# Fitting a nanobody to an XRE-family regulator

How can a binder hold a surface where charged and oily side chains lie side by side? Charges that lose their water need polar partners, while hydrocarbon patches need a snug cover. Our target, a Solirubrobacterales transcriptional regulator with an XRE-family helix-turn-helix domain, poses this problem across a patch of helices and loops.

Target: MPGRSRHHLDLGEAIRARRRDLGISQEALADRIGIDRTYLSGIERGERNPSYTNLLRIASALRVPFSELQAAAEARSAQKRA

Starting nanobody (VHH): QVQLVESGGGLVQAGGSLRLSCAASRSVLGLLVVGWYRQAPGKQRELVADISTRGRTIYADSVKGRFTIARDNAKNTAYLQMNSLKPEDTAVYYCNAYREFHPEDDLWGQGTQVTVSS

Predicted structure:
């Protein structure tokens, strides 16, 4: 499984946090963007390397521009180093 | 400039049904993701349901199986059918719409009150 870098882990955590804030299940989000729930679960755990197009679809369904998800991921990385 | 107008709210007893409507001021609703949010007093606004331009839906877990979102692009209107209503569904319901990939440029209606009595 490509993935499991710090970047994939931090981005996956940011996606999961935003999804949970909206009260949306993994199944609902996966269905909305047209991917398998297991694949989305892997993205959230940092175990997958999603295409840029899928990241944009995820961000759109989560009601944020992708730059905000990336900023949240970077904030998580900075907190781990502090 | 596009405006969204909600209607169909009101007072209903628990177990009852209501249908909310969201009409756009221009015939562009088919180009937008359309959804419903609600806000109860003292609580944060929360997603209830939305429907993409391709008809794919999201429902909040708390309403899944009871609420149905639909769009009628020919009538430039989206609907939220709310069945088996509970007192905890009491809130102001807002229509929201945005172009896919530009959720920051969204439109909001002014809201319609739904009150569910026990």
């Amino acid at each position: 499984m490509p993935g499991r870098s710090r970047h994939h882990l931090d981005l996956g955590e940011a996606i999961r946090a935003r999804r949970r804030d909206l009260g949306i299940s993994q199944e609902a989000l996966a269905d909305r963007i047209g991917i398998d729930r297991t694949y989305l679960s892997g993205i959230e755990r940092g175990e997958r390397n999603p295409s840029y197009t899928n990241l944009l679809r995820i961000a759109s369904a989560l009601r944020v521009p992708f730059s905000e998800l990336q900023a949240a991921a970077e904030a998580r990385s900075a907190q781990k180093r502090a | 400039q596009v405006q969204l107008v909600e209607s169909g709210g009101g007072l209903v007893q628990a177990g009852g049904s209501l249908r909310l409507s969201c009409a756009a001021s221009r015939s562009v609703l088919g180009l937008l993701v359309v959804g419903w949010y609600r806000q109860a007093p003292g609580k944060q606004r929360e997603l209830v349901a939305d429907i993409s331009t391709r008809g794919r839906t999201i429902y909040a877990d708390s309403v899944k199986g009871r609420f149905t979102i639909a769009r009628d692009n020919a009538k430039n209107t989206a609907y939220l059918q709310m069945n088996s209503l509970k007192p905890e569904d009491t809130a102001v319901y807002y229509c929201n719409a945005y172009r896919e990939f530009h959720p920051e440029d969204d439109l909001w209606g002014q809201g319609t009150q739904v009150t569910v009595s026990s």

Every structure and binding effect described here is computed, not measured. Numbering runs sequentially along each chain and follows no antibody scheme.

At the start, the binder's CDR2 loop lies against target Ile24, Asp31 and Arg32, and its CDR3 meets the stretch from Leu56 to Val64. Both loops and the framework reach target Arg63. Each mutant is made from, and compared with, the best design so far.

## 1. S52N

Binder Ser52, in CDR2, rests against target Arg32. The mutation is predicted to be harmless but brings no gain, and it is not kept. Asn52 makes the same contact, so either small polar residue seems to fit.

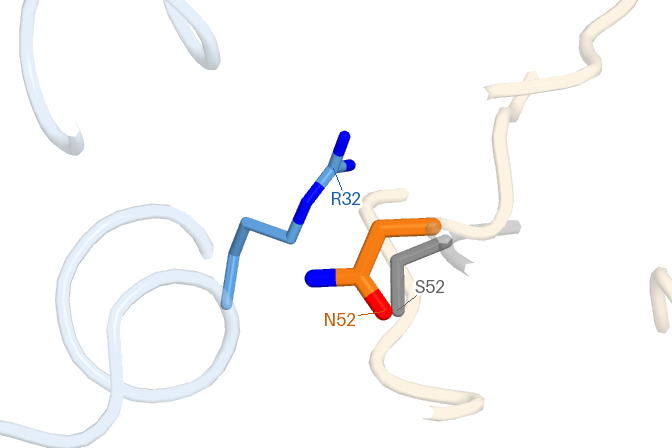
S52N beside target Arg32, with the old side chain gray, the new one orange and the target blue. These views use one predicted model apiece and draw its polar contacts as dashes; only those that persist from model to model count as bonds in the text.

## 2. Y98K

In CDR3, Tyr98 hydrogen-bonds to the backbone of target Ser60 and lies against Arg63. The modelled interaction gets much weaker, and Tyr98 stays. The mutant has no reliable placement; probably it misses the ring and suffers from a positive charge beside an arginine.

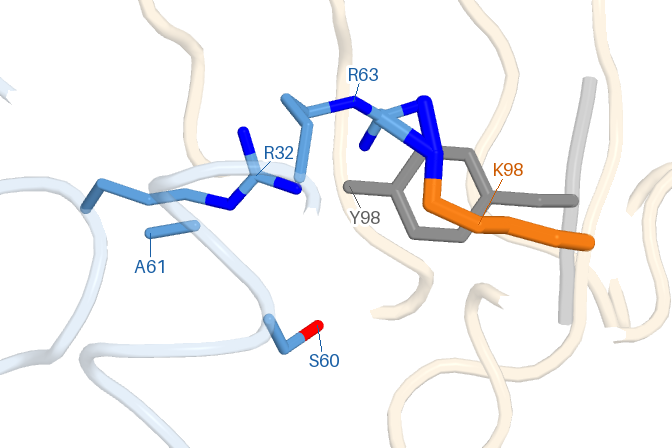
Y98K with target Arg32, Ser60, Ala61 and Arg63.

## 3. E100V and P103L

Also in CDR3, Glu100 grazes target Ser60, while Pro103 sits against Arg63 and Val64. This mutant scores below the starting design and is dropped. Its contacts are uncertain. Losing proline may loosen the loop, but either mutation could be responsible.

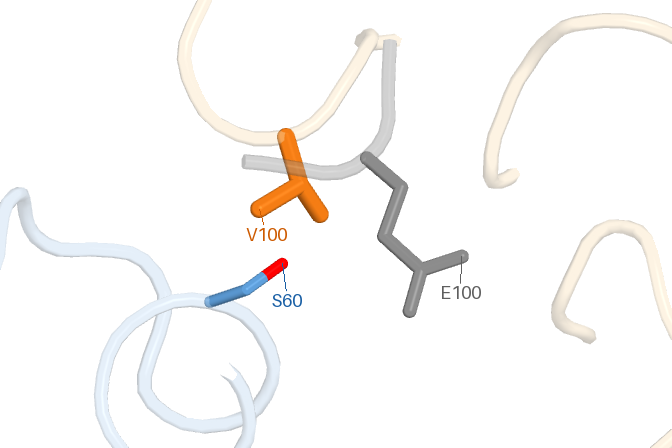
E100V overlaid on the earlier design's pose, with target Ser60.

## 4. S52N and E100D

Binder Ser52 touches target Arg32, and binder Glu100 only just reaches target Ser60. Together the mutations are predicted to be helpful, and both are carried forward. Asn52 keeps its contact, while Asp100 now hydrogen-bonds to Ser60. Since S52N alone changes little, the shorter acid probably supplies the gain, though the two may cooperate.

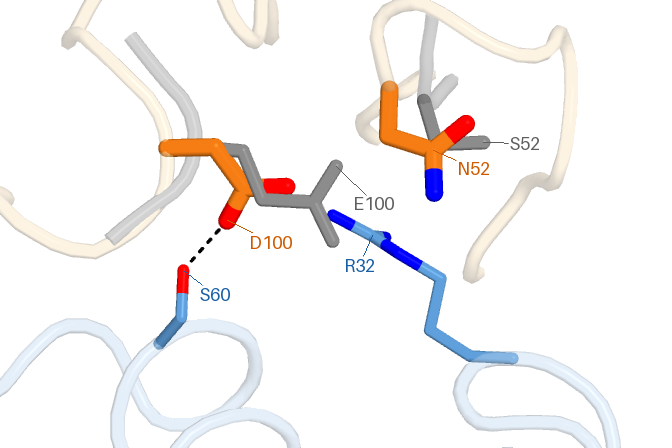
S52N and E100D with target Arg32 and Ser60.

## 5. V33E and F101H

Val33 in CDR1 brushes target Arg32. Phe101 in CDR3 covers target Leu56, Arg57 and Ser60, and its backbone hydrogen-bonds to that serine. The pair is predicted to destabilize the complex severely and is discarded. No dependable pose emerges. Histidine may cover the patch poorly, or glutamate may be costly to bury.

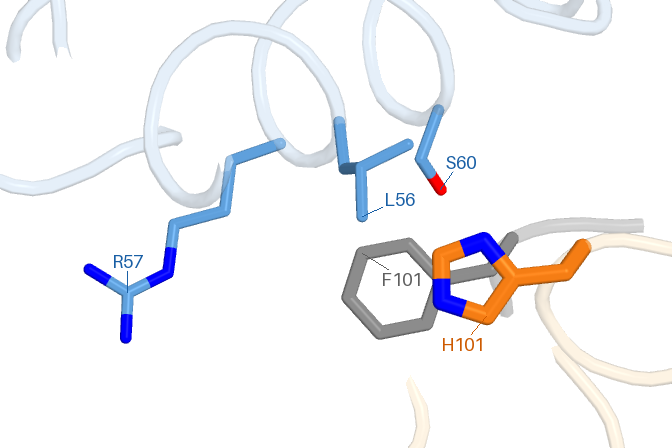
F101H with target Leu56, Arg57 and Ser60.

## 6. D50E

Asp50 in CDR2 forms a salt bridge with target Arg32. The mutant scores far below the best design so far, so Asp50 remains. The binder can no longer be placed with confidence. Glutamate keeps the charge and adds one methylene group, which suggests that the carboxylate's exact position matters.

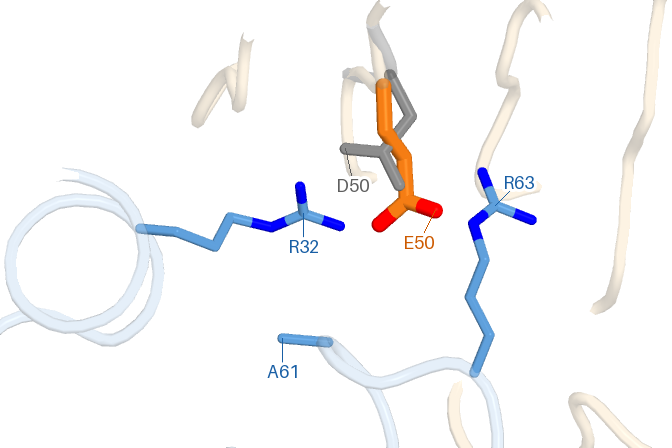
D50E overlaid on the earlier design's pose, with target Arg32, Ala61 and Arg63.

## 7. Y98M

Methionine replaces the binder tyrosine that bonds to the target's Ser60 backbone and leans on Arg63. This is predicted to be very harmful and is not kept. The bound arrangement is again uncertain. Methionine is neutral, so charge alone cannot explain both losses here; the flat ring and its hydroxyl are the likelier requirement.

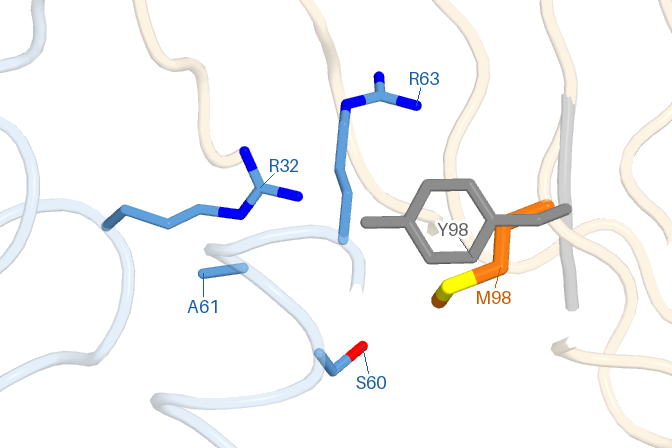
Y98M overlaid on the earlier design's pose, with target Arg32, Ser60, Ala61 and Arg63.

## 8. I58L

Ile58 in CDR2 nestles against target Ile24 and Arg32. With leucine the modelled interaction gets stronger, and the mutation is kept. Leu58 retains those neighbours and also reaches target Ala28. Moving the branch one carbon outward apparently suits this nonpolar patch.

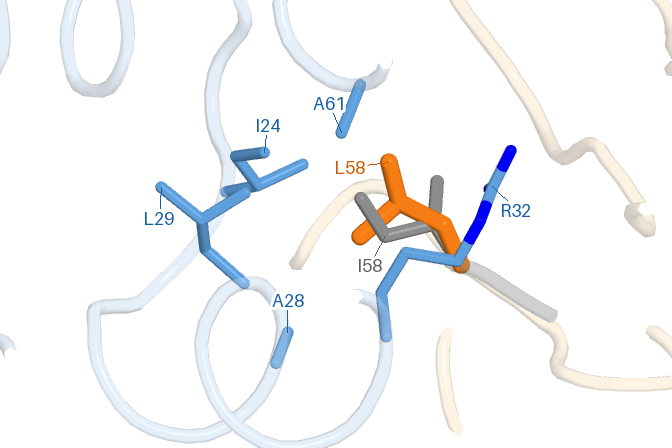
I58L with target Ile24, Ala28, Leu29, Arg32 and Ala61.

## 9. G35R, D50N, L58T and Y98Q

Gly35 in CDR1 skims target Arg63, and binder Asp50 pairs with Arg32 and Arg63. Binder Leu58 covers target Ile24, Ala28 and Arg32, while binder Tyr98 engages Ser60 and Arg63. The mutant scores far below its parent and is set aside. It finds no convincing pose. Added bulk and positive charge, a lost acid, reduced packing and a missing ring could each contribute.

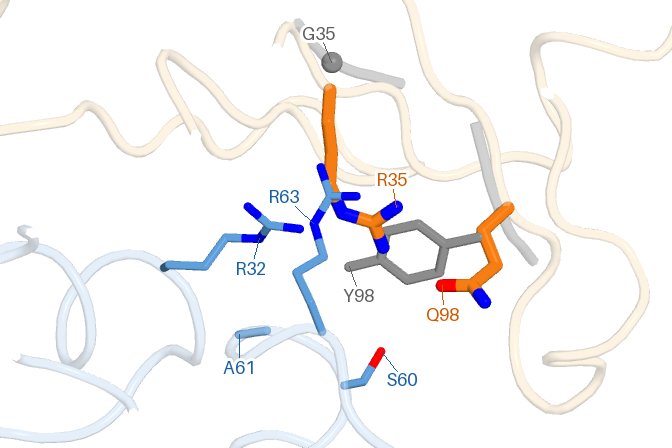
Y98Q and G35R overlaid on the earlier design's pose, with target Arg32, Ser60, Ala61 and Arg63.

## 10. Y59K

Tyr59 in CDR2 makes only glancing contact with target Ile24 and Ala28. Lysine is predicted to stabilize the complex and is adopted. Lys59 is just as peripheral, but binder Lys64 gains a salt bridge to target Glu27, so the benefit may be indirect.

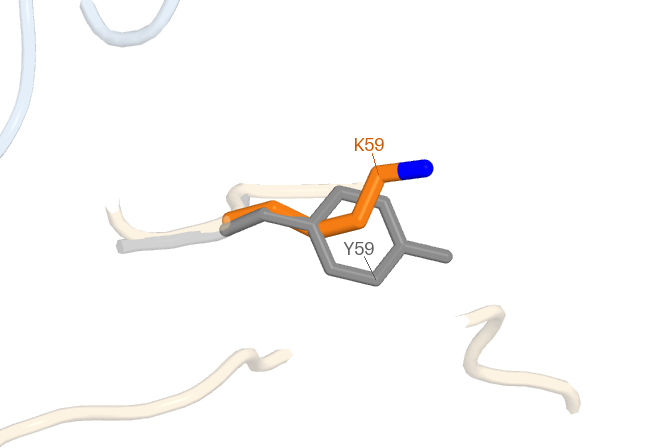
Y59K, with no target residue near enough to draw.

## 11. D106S

Asp106 in CDR3 has no lasting contact with the target. The modelled interaction strengthens, and Ser106 is carried forward. Serine does not engage the target either, although framework Leu47 now meets target Arg63. A small shift in fit is possible, but the contacts give no direct explanation.

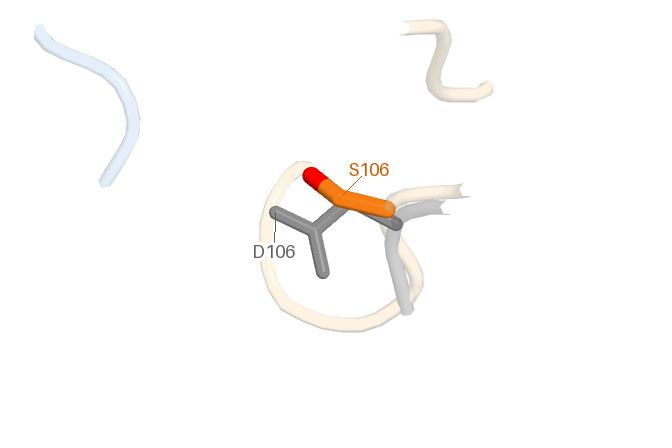
D106S, with no target residue in drawing range.

## 12. H102Y

His102, another CDR3 residue, lacks a steady partner on the target. The mutant scores level with the best design so far and is not retained. Tyr102 finds no partner either, which probably explains the indifference.

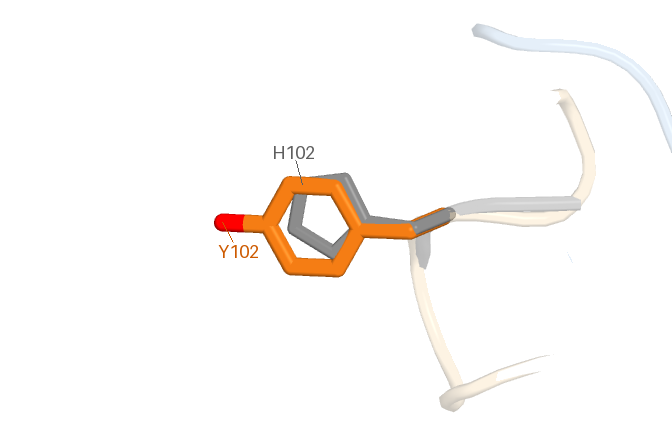
H102Y, with no target residue close enough to show.

## 13. R56Q

Arg56 in CDR2 hydrogen-bonds to the backbone of target Asp31 and lies along Arg32 and Gly34. The mutation is predicted to be harmful, so arginine stays. Gln56 loses the hydrogen bond and merely grazes Arg32. Arginine's reach and charge probably suit the exposed carbonyl near this helix end.

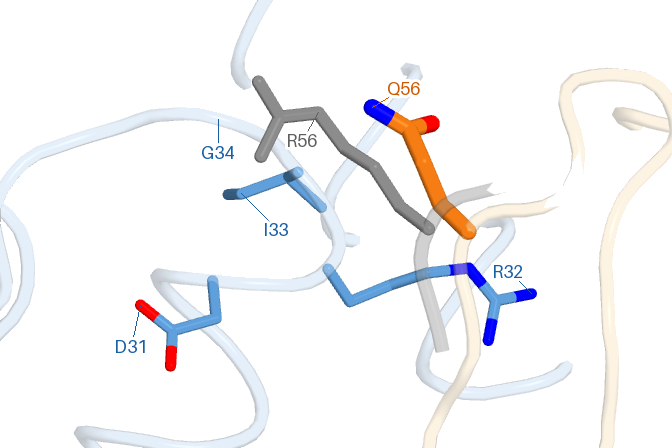
R56Q with target Asp31, Arg32, Ile33 and Gly34.

## 14. L31E

Binder Leu31, in CDR1, makes no consistent target contact. The modelled interaction is essentially unchanged, and leucine remains. Glu31 also stays off the interface, where water can presumably accommodate its charge.

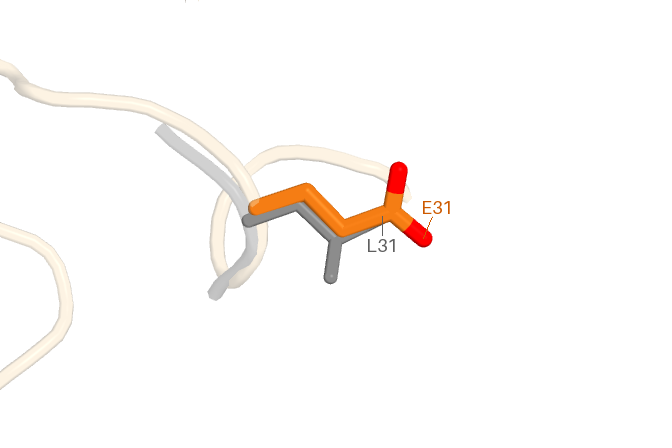
L31E, with no target residue near enough to appear.

## 15. G30S, R54K, K59E and H102Y

Gly30 in CDR1, Arg54 in CDR2 and His102 in CDR3 have no steady target contacts, and binder Lys59 brushes target Ile24 and Ala28. The combination scores above the best design so far, and all four mutations are kept.

The new residues are as peripheral as the old. Elsewhere, binder Asn52 gains a hydrogen bond to the backbone of target Arg32, while binder Leu58 loses target Ala28. CDR2 may settle differently, but no single mutation can be credited. Both lysine and glutamate at position 59 appear in improved designs, so a particular charge there seems unnecessary.

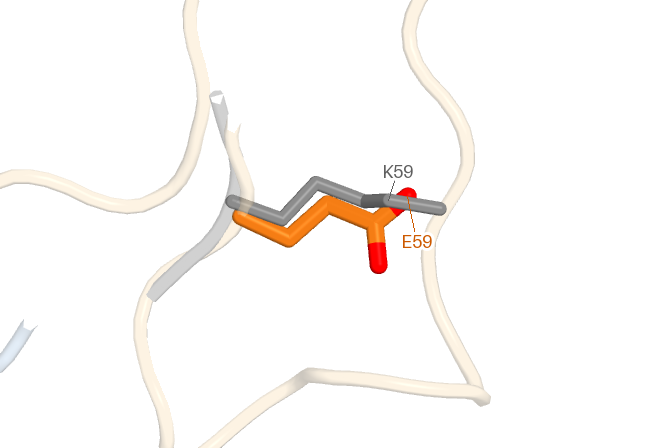
K59E, with no target residue close enough to draw.

## 16. D50S, R56S, Y98W and D100Y

Binder Asp50 bridges target Arg32 and Arg63, and binder Arg56 contacts Asp31 and Arg32. In CDR3, Tyr98 and Asp100 hydrogen-bond to target Ser60, with the tyrosine also against Arg63. These mutations are predicted to destabilize the complex greatly, and none is kept.

The binder moves to a different pose, with Ser50 and Ser56 disengaged. Trp98 bonds to the backbone of target Gly34 and touches Arg57. Tyr100 bonds to target Asp31, rests on Gly34 and Ile35, and pairs backbone to backbone with Asp36. These new contacts apparently cannot replace the original network.

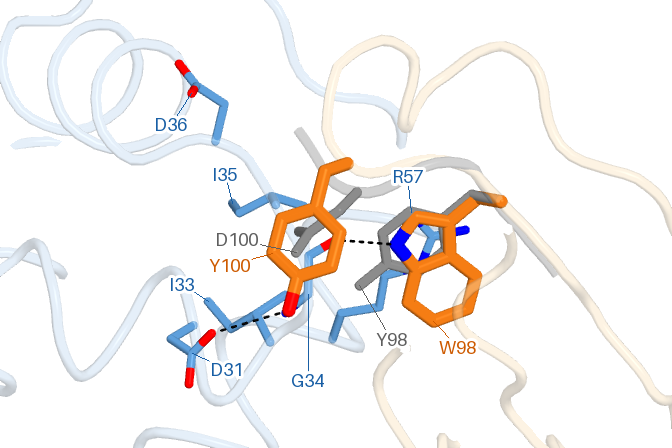
Y98W and D100Y, with the old binder overlaid on the mutant's pose, beside target Asp31, Gly34, Ile35, Asp36 and Arg57.

## What this target wants

The best design overall is mutant 15, which scores far above the start and has a confidently predicted interface. It carries G30S, S52N, R54K, I58L, Y59E, E100D, H102Y and D106S.

Final design: QVQLVESGGGLVQAGGSLRLSCAASRSVLSLLVVGWYRQAPGKQRELVADINTKGRTLEADSVKGRFTIARDNAKNTAYLQMNSLKPEDTAVYYCNAYRDFYPEDSLWGQGTQVTVSS

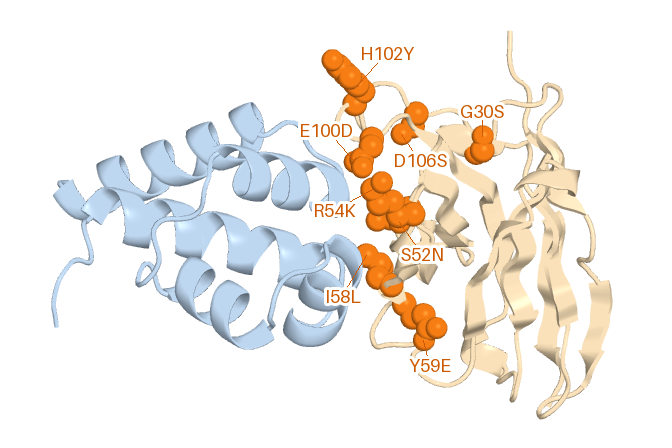
The final complex, with the target pale blue, the binder pale orange and side chains that differ from the start as orange spheres.

The predictions favor a binder built around target Arg32, Arg63 and Ser60. They call for a short acid at binder position 50 to pair with the arginines, tyrosine at 98 to combine packing with a backbone hydrogen bond, and arginine at 56 to reach the backbone of target Asp31. Leucine is preferred to isoleucine at 58, and Asp100 is favored in company with Asn52.

Binder Tyr37 and Asn96 also hydrogen-bond to target Arg63, though neither is tested. Binder Phe101 and Pro103 supply nonpolar packing and look worth preserving, but each is changed only alongside another residue.

The predictions argue against lengthening the acid at 50, putting a flexible chain at 98, shortening the side chain at 56, or replacing several central contacts at once. They leave more freedom at peripheral positions such as 59 and 106, where mutations can help without making new contacts of their own.